The starting design is a 124-residue nanobody that sits against an AbrB/MazE/SpoVT family DNA-binding domain-containing protein from the Bacteroidota/Chlorobiota group, covering a site formed by several strands and a neighbouring helix. Every structure and effect reported here rests on a model's prediction rather than on measurement.

Target sequence: MATRKRKGMWIKNSSTKPVAIEMATRKVSLSPGQKLLISAEEVRDTTLRANLQVRAISIVRPSSDEEEEALQRYLAGDGPEVAAPEEDVPDPEEL

Starting design: EVQLVESGGGVVQPGGSLRLSCAASGFTFSDYDMLWYRQAAGIERELIAAITSSGSTNYVDSVKGRFTISRDNSENTMYLQMNSLRAEDTGLYYCARGVPLTFDGVLVPVILSWGQGTLVTVSS

Backbone model:
Amino acid sequence: MATRKRKGMWIKNSSTKPVAIEMATRKVSLSPGQKLLISAEEVRDTTLRANLQVRAISIVRPSSDEEEEALQRYLAGDGPEVAAPEEDVPDPEEL
Amino acid sequence: EVQLVESGGGVVQPGGSLRLSCAASGFTFSDYDMLWYRQAAGIERELIAAITSSGSTNYVDSVKGRFTISRDNSENTMYLQMNSLRAEDTGLYYCARGVPLTFDGVLVPVILSWGQGTLVTVSS
Repeated sequence: MATRKRKGMWIKNSSTKPVAIEMATRKVSLSPGQKLLISAEEVRDTTLRANLQVRAISIVRPSSDEEEEALQRYLAGDGPEVAAPEEDVPDPEEL
Repeated sequence: EVQLVESGGGVVQPGGSLRLSCAASGFTFSDYDMLWYRQAAGIERELIAAITSSGSTNYVDSVKGRFTISRDNSENTMYLQMNSLRAEDTGLYYCARGVPLTFDGVLVPVILSWGQGTLVTVSS
């Protein structure tokens, strides 16, 4: 049973045309030369990997832990960050 | 160390203009989305404008046609040109560094860093 790696990465549209990638988590669009941050779980997305294989997108560098944490908060639906971190921790489901 | 330093705030008459600057350091400026927020007394910060790493711009309706966001990647600086200023534009204006995301019709940016703010006062 493989343990998931927790490194996200920066990607870049290496082509001359807009690239759209429908991942399981979200759909993203990149203009030519545009960079985007993807999460650690999105690194294994089959649609993302297909675009890497055909060199429509390329890897730039790994993300920092701070960048990954912020993106994970966004993907979980916690909403946008504001000036000071608010304690907005979801409670566990009560049964 | 990431730093965002706003400047260009001041007191201006209604109908006047100001140009804000945000000098950035400690990161690769051209890789990140950059944003302007403002905060009036007693309310939460509101997004007003964003510019992507590729140079695409987005504005909230209340500033469209009056404000222009821009960036100069060679100078690590973002700007906000504010024209036709109104009393309701009074507040602290903050520069923000965002994780690059696609804007899909909803401005929900992911903010990594904030500046300290520059005060804009619009009064007669």

Numbering is sequential along each chain and follows no antibody scheme. In the binder's CDR1, D31 and Y32 both lie against target W10, while D31 forms salt bridges with target K35 and R61 and Y32 hydrogen-bonds to target E67. CDR3 spans both parts of the site. On the strands, V99 meets target L37, P100 meets target W10 and K35, and T102 meets target V28 and S29. Along the helix, L101 and V108 rest on target Y74, V110 on target A70 and Y74, and L112 on target E66 and E67. All replacements are in the binder, and each mutant is compared with the template, meaning the best design so far.

The mutant Y32→M/T102→N/L112→H ranks far lower than the starting design. It cannot be placed reliably on the target, so its contacts are unknown. Methionine lacks the ring that lay against target W10 and the hydroxyl suited to target E67, a plausible cost, although the other replacements may contribute.

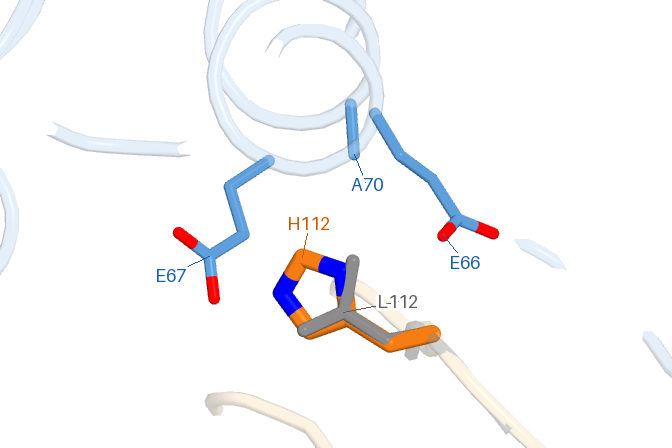
L112→H overlaid on the template's pose near target E66, E67 and A70, with the old side chain gray, the new one orange and target residues blue. Dashes in these pictures mark polar contacts in a single prediction; the text follows the consensus of the predictions, so the two can differ.

Y32→L/R97→K/T102→W is also a far poorer predicted binder, with no dependable pose. Leucine keeps position 32 hydrophobic but offers no side-chain hydrogen bond, and tryptophan adds considerable bulk where threonine met target V28 and S29. Binder R97 only grazed target E67.

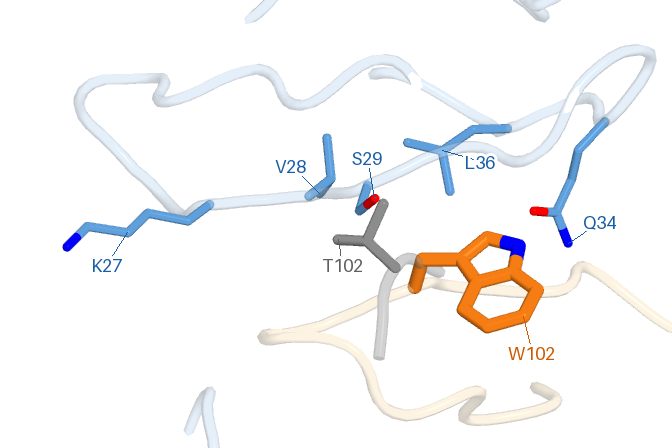
T102→W beside target K27, V28, S29, Q34 and L36.

S54→L/V99→Y/P109→I is predicted to impair binding. Of the three original residues, only V99 had a steady contact, with target L37. A tyrosine may be too large for that aliphatic patch, but the mutant's placement is too uncertain to confirm this.

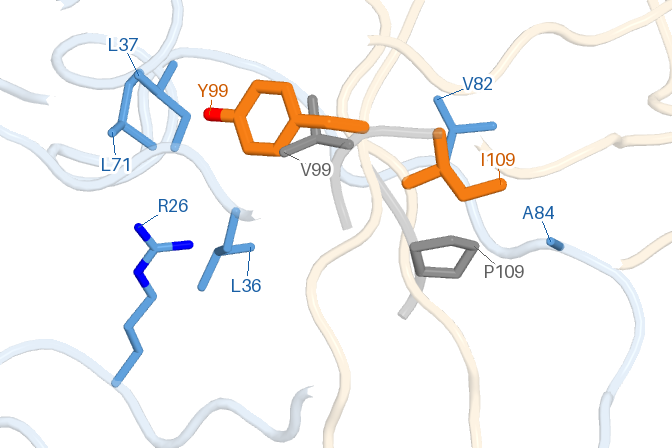
V99→Y and P109→I with target R26, L36, L37, L71, V82 and A84.

Y32→N, made alone, ranks far worse and leaves the model without a settled pose. Here the loss belongs to a single position. Asparagine can form hydrogen bonds, but it is probably too short to cover target W10 and reach target E67 as tyrosine does.

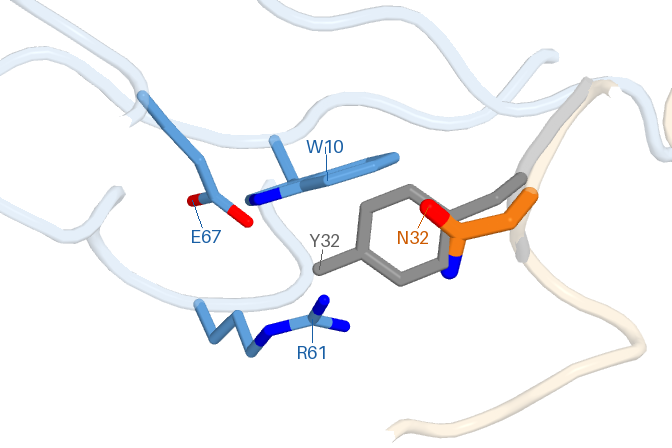
Y32→N overlaid on the template's pose near target W10, R61 and E67.

F103→N is predicted to improve binding, and this mutant becomes the template. Neither residue touches the target steadily, so direct contacts do not explain the gain. The binder does shift: P100 now lies against target W10 and L36 and makes a backbone hydrogen bond with target L37.

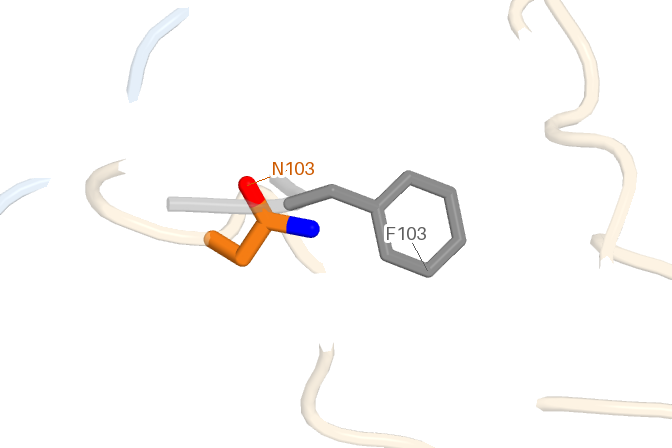
F103→N, with no target residue close enough to be drawn.

With D31→N/P100→A/L112→Y, the design is far less likely to bind, by the model, and no reliable pose emerges. Asparagine removes the charge that paired with target K35 and R61, alanine removes the proline ring beside target W10 and L36, and tyrosine enlarges the residue facing target E66 and E67. Any of these could be responsible.

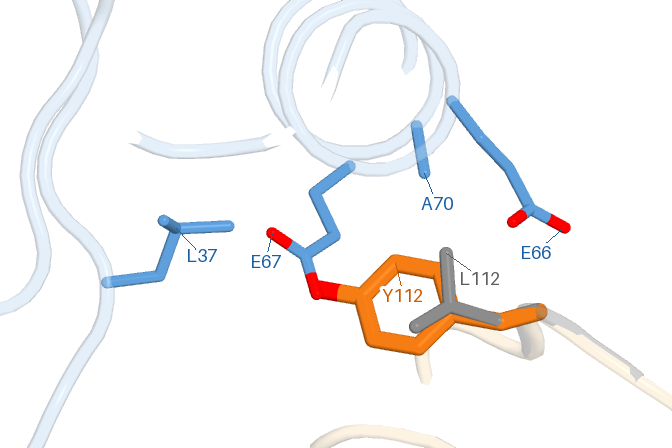
L112→Y overlaid on the template's pose near target L37, E66, E67 and A70.

Y32→K/I111→L/L112→I ranks far lower, and its position on the target is unresolved. Lysine could in principle pair with target E67, but it has no aromatic face for target W10 and would bring positive charge near target R61. The other replacements are conservative, although one reshapes the side chain that lay on target E66 and E67.

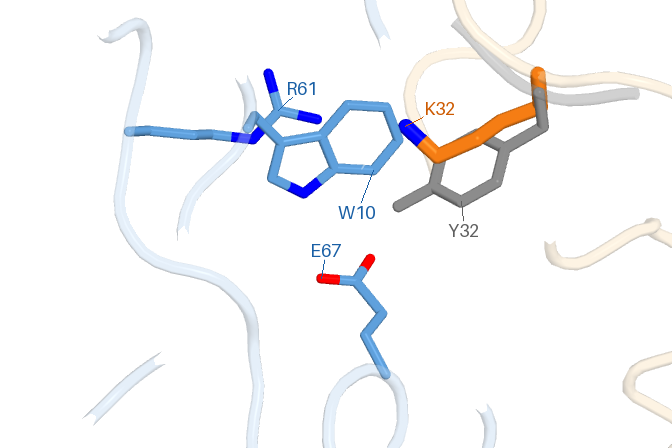
Y32→K overlaid on the template's pose near target W10, R61 and E67.

V106→G gives a poorer predicted binder. The pose changes, yet position 106 has no steady target contact before or after. Glycine may loosen CDR3 by freeing its backbone, an inference that the contacts cannot test.

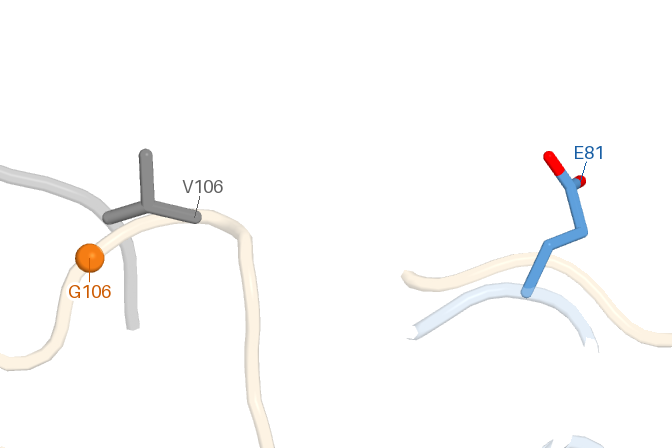
V106→G with target E81.

S54→Y/R97→K/P100→D is predicted to impair binding greatly, and yields no trustworthy pose. In the template, S54 touches target Q34, R97 has no steady partner, and P100 sits against target W10 and L36. Aspartate would put a charge on that nonpolar surface and give up the rigidity that may support the backbone bond to target L37, though its effect is not isolated.

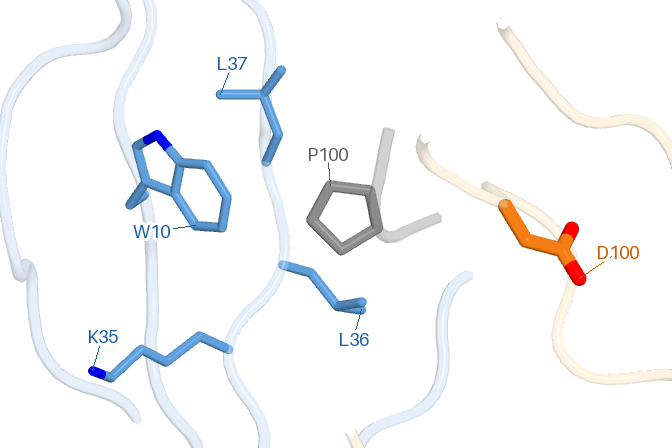
P100→D overlaid on the template's pose near target W10, K35, L36 and L37.

V99→I/L101→I ranks higher, and both replacements are carried forward. Where V99 met only target L37, the slightly larger I99 also reaches target A70 and L71 on the helix. L101 lay on target L71 and Y74, whereas I101 keeps the latter contact and hydrogen-bonds through its backbone to target R26. As the pose adjusts, P100 also settles against target L37. Fuller hydrophobic packing between strand and helix is a likely explanation, with the credit belonging to the pair.

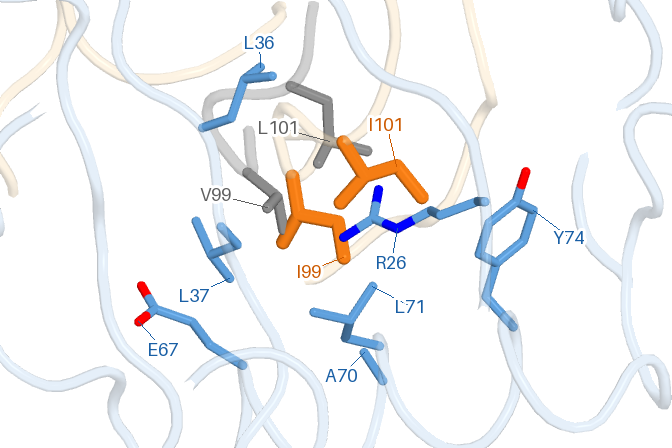
V99→I and L101→I among target R26, L36, L37, E67, A70, L71 and Y74.

Against this new template, I101→V/N103→L/V108→I ranks far worse. V101 touches target L71 and Y74 but lacks the backbone bond to target R26, and in the shifted pose P100 loses its packing against target L37. L103 gives up a faint contact with target S29, while I108 stays on target P80. These modest changes only partly explain so large a drop.

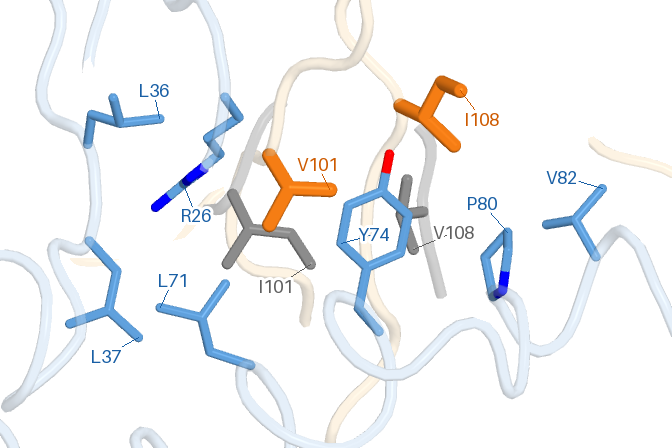
I101→V and V108→I with target R26, L36, L37, L71, Y74, P80 and V82.

P100→V/P109→E/L112→R is a much poorer predicted binder that the model cannot place with confidence. Arginine might seem a good match for target E66 and E67, where leucine lay, but any such benefit fails to rescue this combination. Removing two prolines may disturb the loop's shape, and P100 also supplied packing against target W10, L36 and L37.

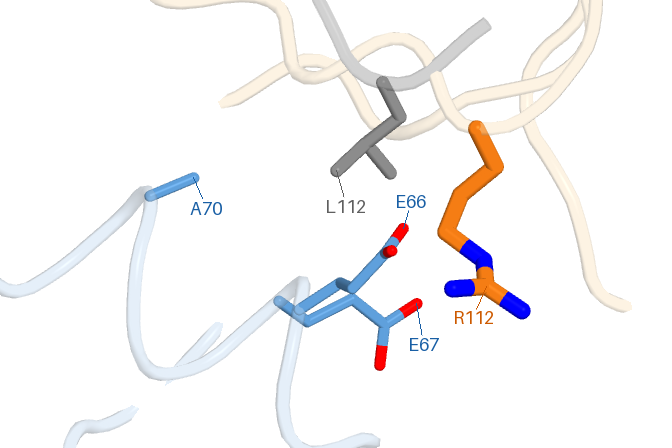
L112→R beside target E66, E67 and A70.

T102→Y/V106→T/V108→I ranks lower. T102 only brushed target S29, Q34 and L36, whereas Y102 rests on target L36 and bonds through its backbone to target R26. Position 108 moves from target P80 to Y74, and position 106 stays out of contact. The altered pose adds interactions, including a backbone bond between D104 and target K27, but separates I99 from target L71, I101 from target R26 and V110 from target A70. The losses, mostly along the helix, may outweigh the gains.

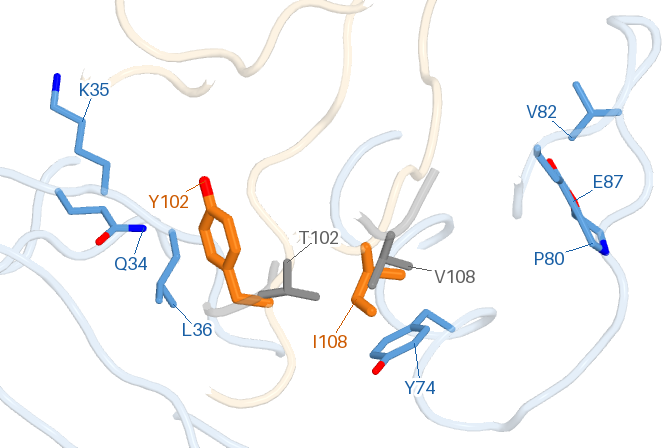
T102→Y and V108→I with target Q34, K35, L36, Y74 and P80.

N58→K/I101→G/D104→Q is far less likely to bind, by the model, and has no well-defined pose. Binder N58 and D104 had no steady contacts, so suspicion falls on the glycine, which removes the side chain lying on target Y74 and may unsettle the backbone bonded to target R26.

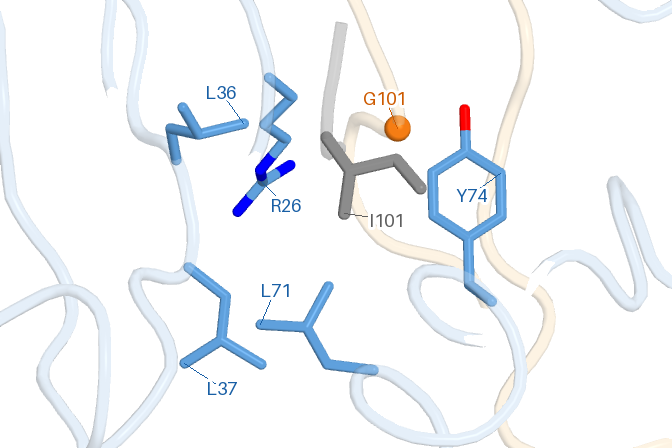
I101→G with target R26, L36, L37, L71 and Y74.

Y32→R on its own is predicted to impair binding severely, leaving the placement uncertain. Arginine is long, can stack on tryptophan and can pair with glutamate, yet it does not substitute for tyrosine at target W10 and E67. Repulsion from nearby target R61 is one possible reason.

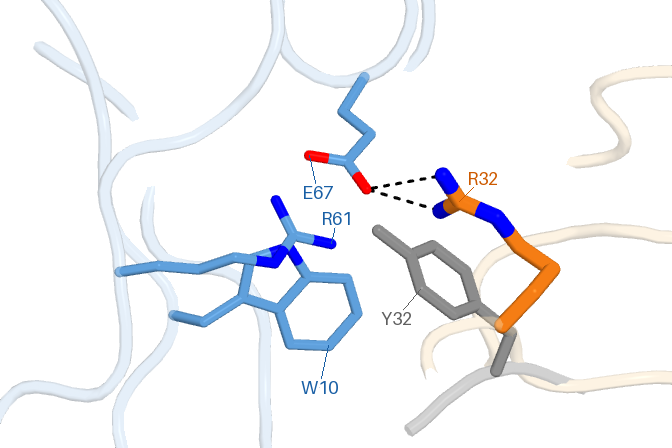
Y32→R beside target W10, R61 and E67.

T102→N/L107→V/I111→R is a better predicted binder and becomes the template. In place of threonine's glancing contacts, N102 hydrogen-bonds to the backbone of target S29, and its own backbone bonds to target R26. A small amide suits the exposed polar groups of a strand. The pose shifts so that I99 also reaches target E67 and N103 hydrogen-bonds to target Y74. Positions 107 and 111 remain without steady contacts, but may contribute indirectly. T102→N also appeared in the first mutant, whose poor ranking therefore probably reflects its other replacements or its different template.

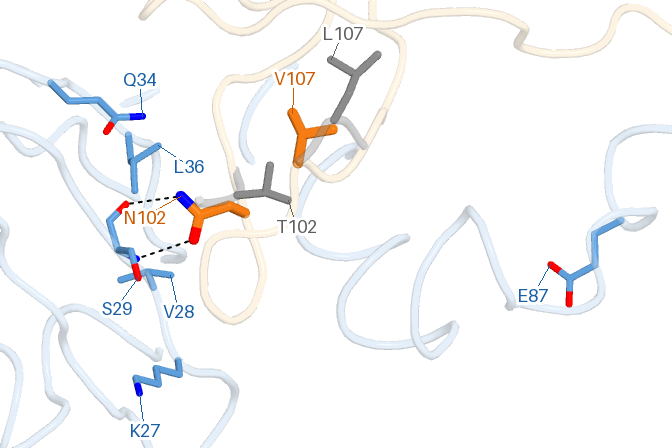
T102→N and L107→V with target K27, V28, S29, Q34, L36 and E87.

N102→Y/N103→L/V108→I ranks worse. Y102 spreads over target V28, S29 and L36 and retains a bond to the backbone of target S29, but the bond to target R26 is gone. L103 touches target Y74 without hydrogen-bonding to it, and I108 leaves target Y74 and P80. As the binder moves, R97 gains a salt bridge with target E66 and Y32 engages target R61, while D31 parts from target W10 and I99 from target E67 and A70. The larger side chains seem to gain local packing at the expense of the overall fit.

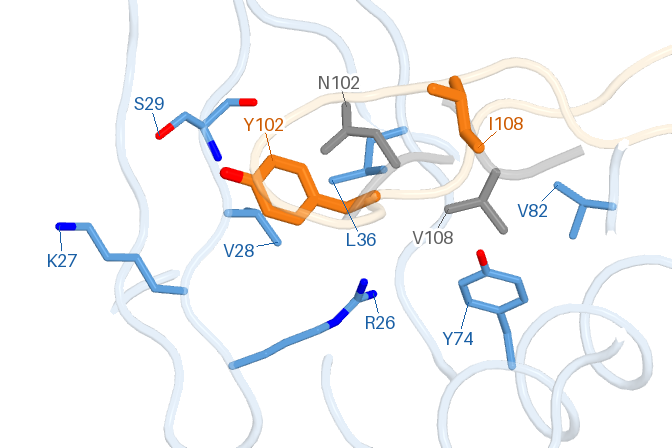
N102→Y and V108→I with target R26, K27, V28, S29, L36, Y74 and V82.

Y32→R/S53→E ranks far lower, with no credible pose. Binder S53 had no steady contact, and arginine again removes the tyrosine that joined target W10 and E67. Given its effect alone on the preceding template, Y32→R is probably sufficient to explain the result.

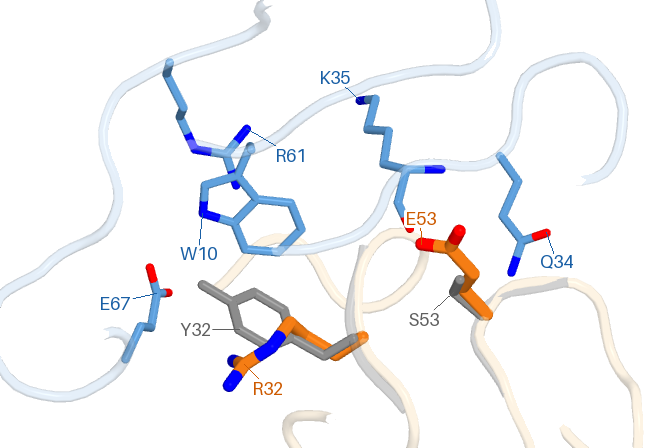
Y32→R and S53→E overlaid on the template's pose near target W10, Q34, K35, R61 and E67.

D31→I/R97→S/D104→E is a far poorer predicted binder whose contacts cannot be assigned. Isoleucine cannot form the salt bridges with target K35 and R61. Glutamate preserves the charge at position 104, but its extra length may disturb the salt bridge and backbone bond that D104 makes with target K27 in this template. R97 only skimmed target E66, although an indirect role remains possible.

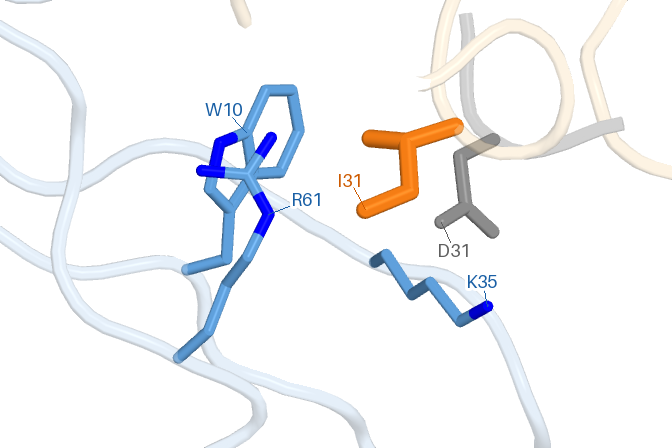
D31→I beside target W10, K35 and R61.

The best design overall is thus the template carrying V99→I/L101→I/T102→N/F103→N/L107→V/I111→R. It ranks far higher than the starting design, and its interface is predicted with confidence.

Final design: EVQLVESGGGVVQPGGSLRLSCAASGFTFSDYDMLWYRQAAGIERELIAAITSSGSTNYVDSVKGRFTISRDNSENTMYLQMNSLRAEDTGLYYCARGIPINNDGVVVPVRLSWGQGTLVTVSS

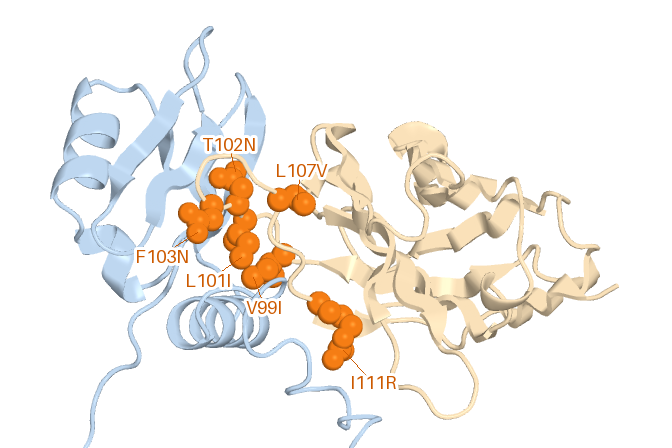
The whole final complex, with the target pale blue, the binder pale orange and the side chains that differ from the start as orange spheres.

The predictions favor a binder that surrounds target W10 with D31, Y32 and P100. The evidence is firmest for tyrosine at position 32, which offers both a ring and a hydrogen bond to target E67: asparagine and arginine each rank far worse alone, as does every combination that replaces it. An acid at position 31, facing target K35 and R61, and proline at position 100, against target L36 and L37, also appear important, though they are only ever replaced alongside other residues.

Between the strands and the helix, the predictions favor isoleucines at binder positions 99 and 101, which together cover target L37, A70, L71 and Y74. Binder V108, P109, V110 and L112 extend this nonpolar packing along the helix and out to target P80. Small polar residues suit binder positions 102 to 104, with N102 bonding to target R26 and S29, N103 to target Y74 and D104 to target K27. The changes to avoid, on this evidence, are replacing Y32, introducing glycine at position 106, and combinations that neutralize D31, remove P100, shrink I101 or put large aromatic side chains at position 99 or 102.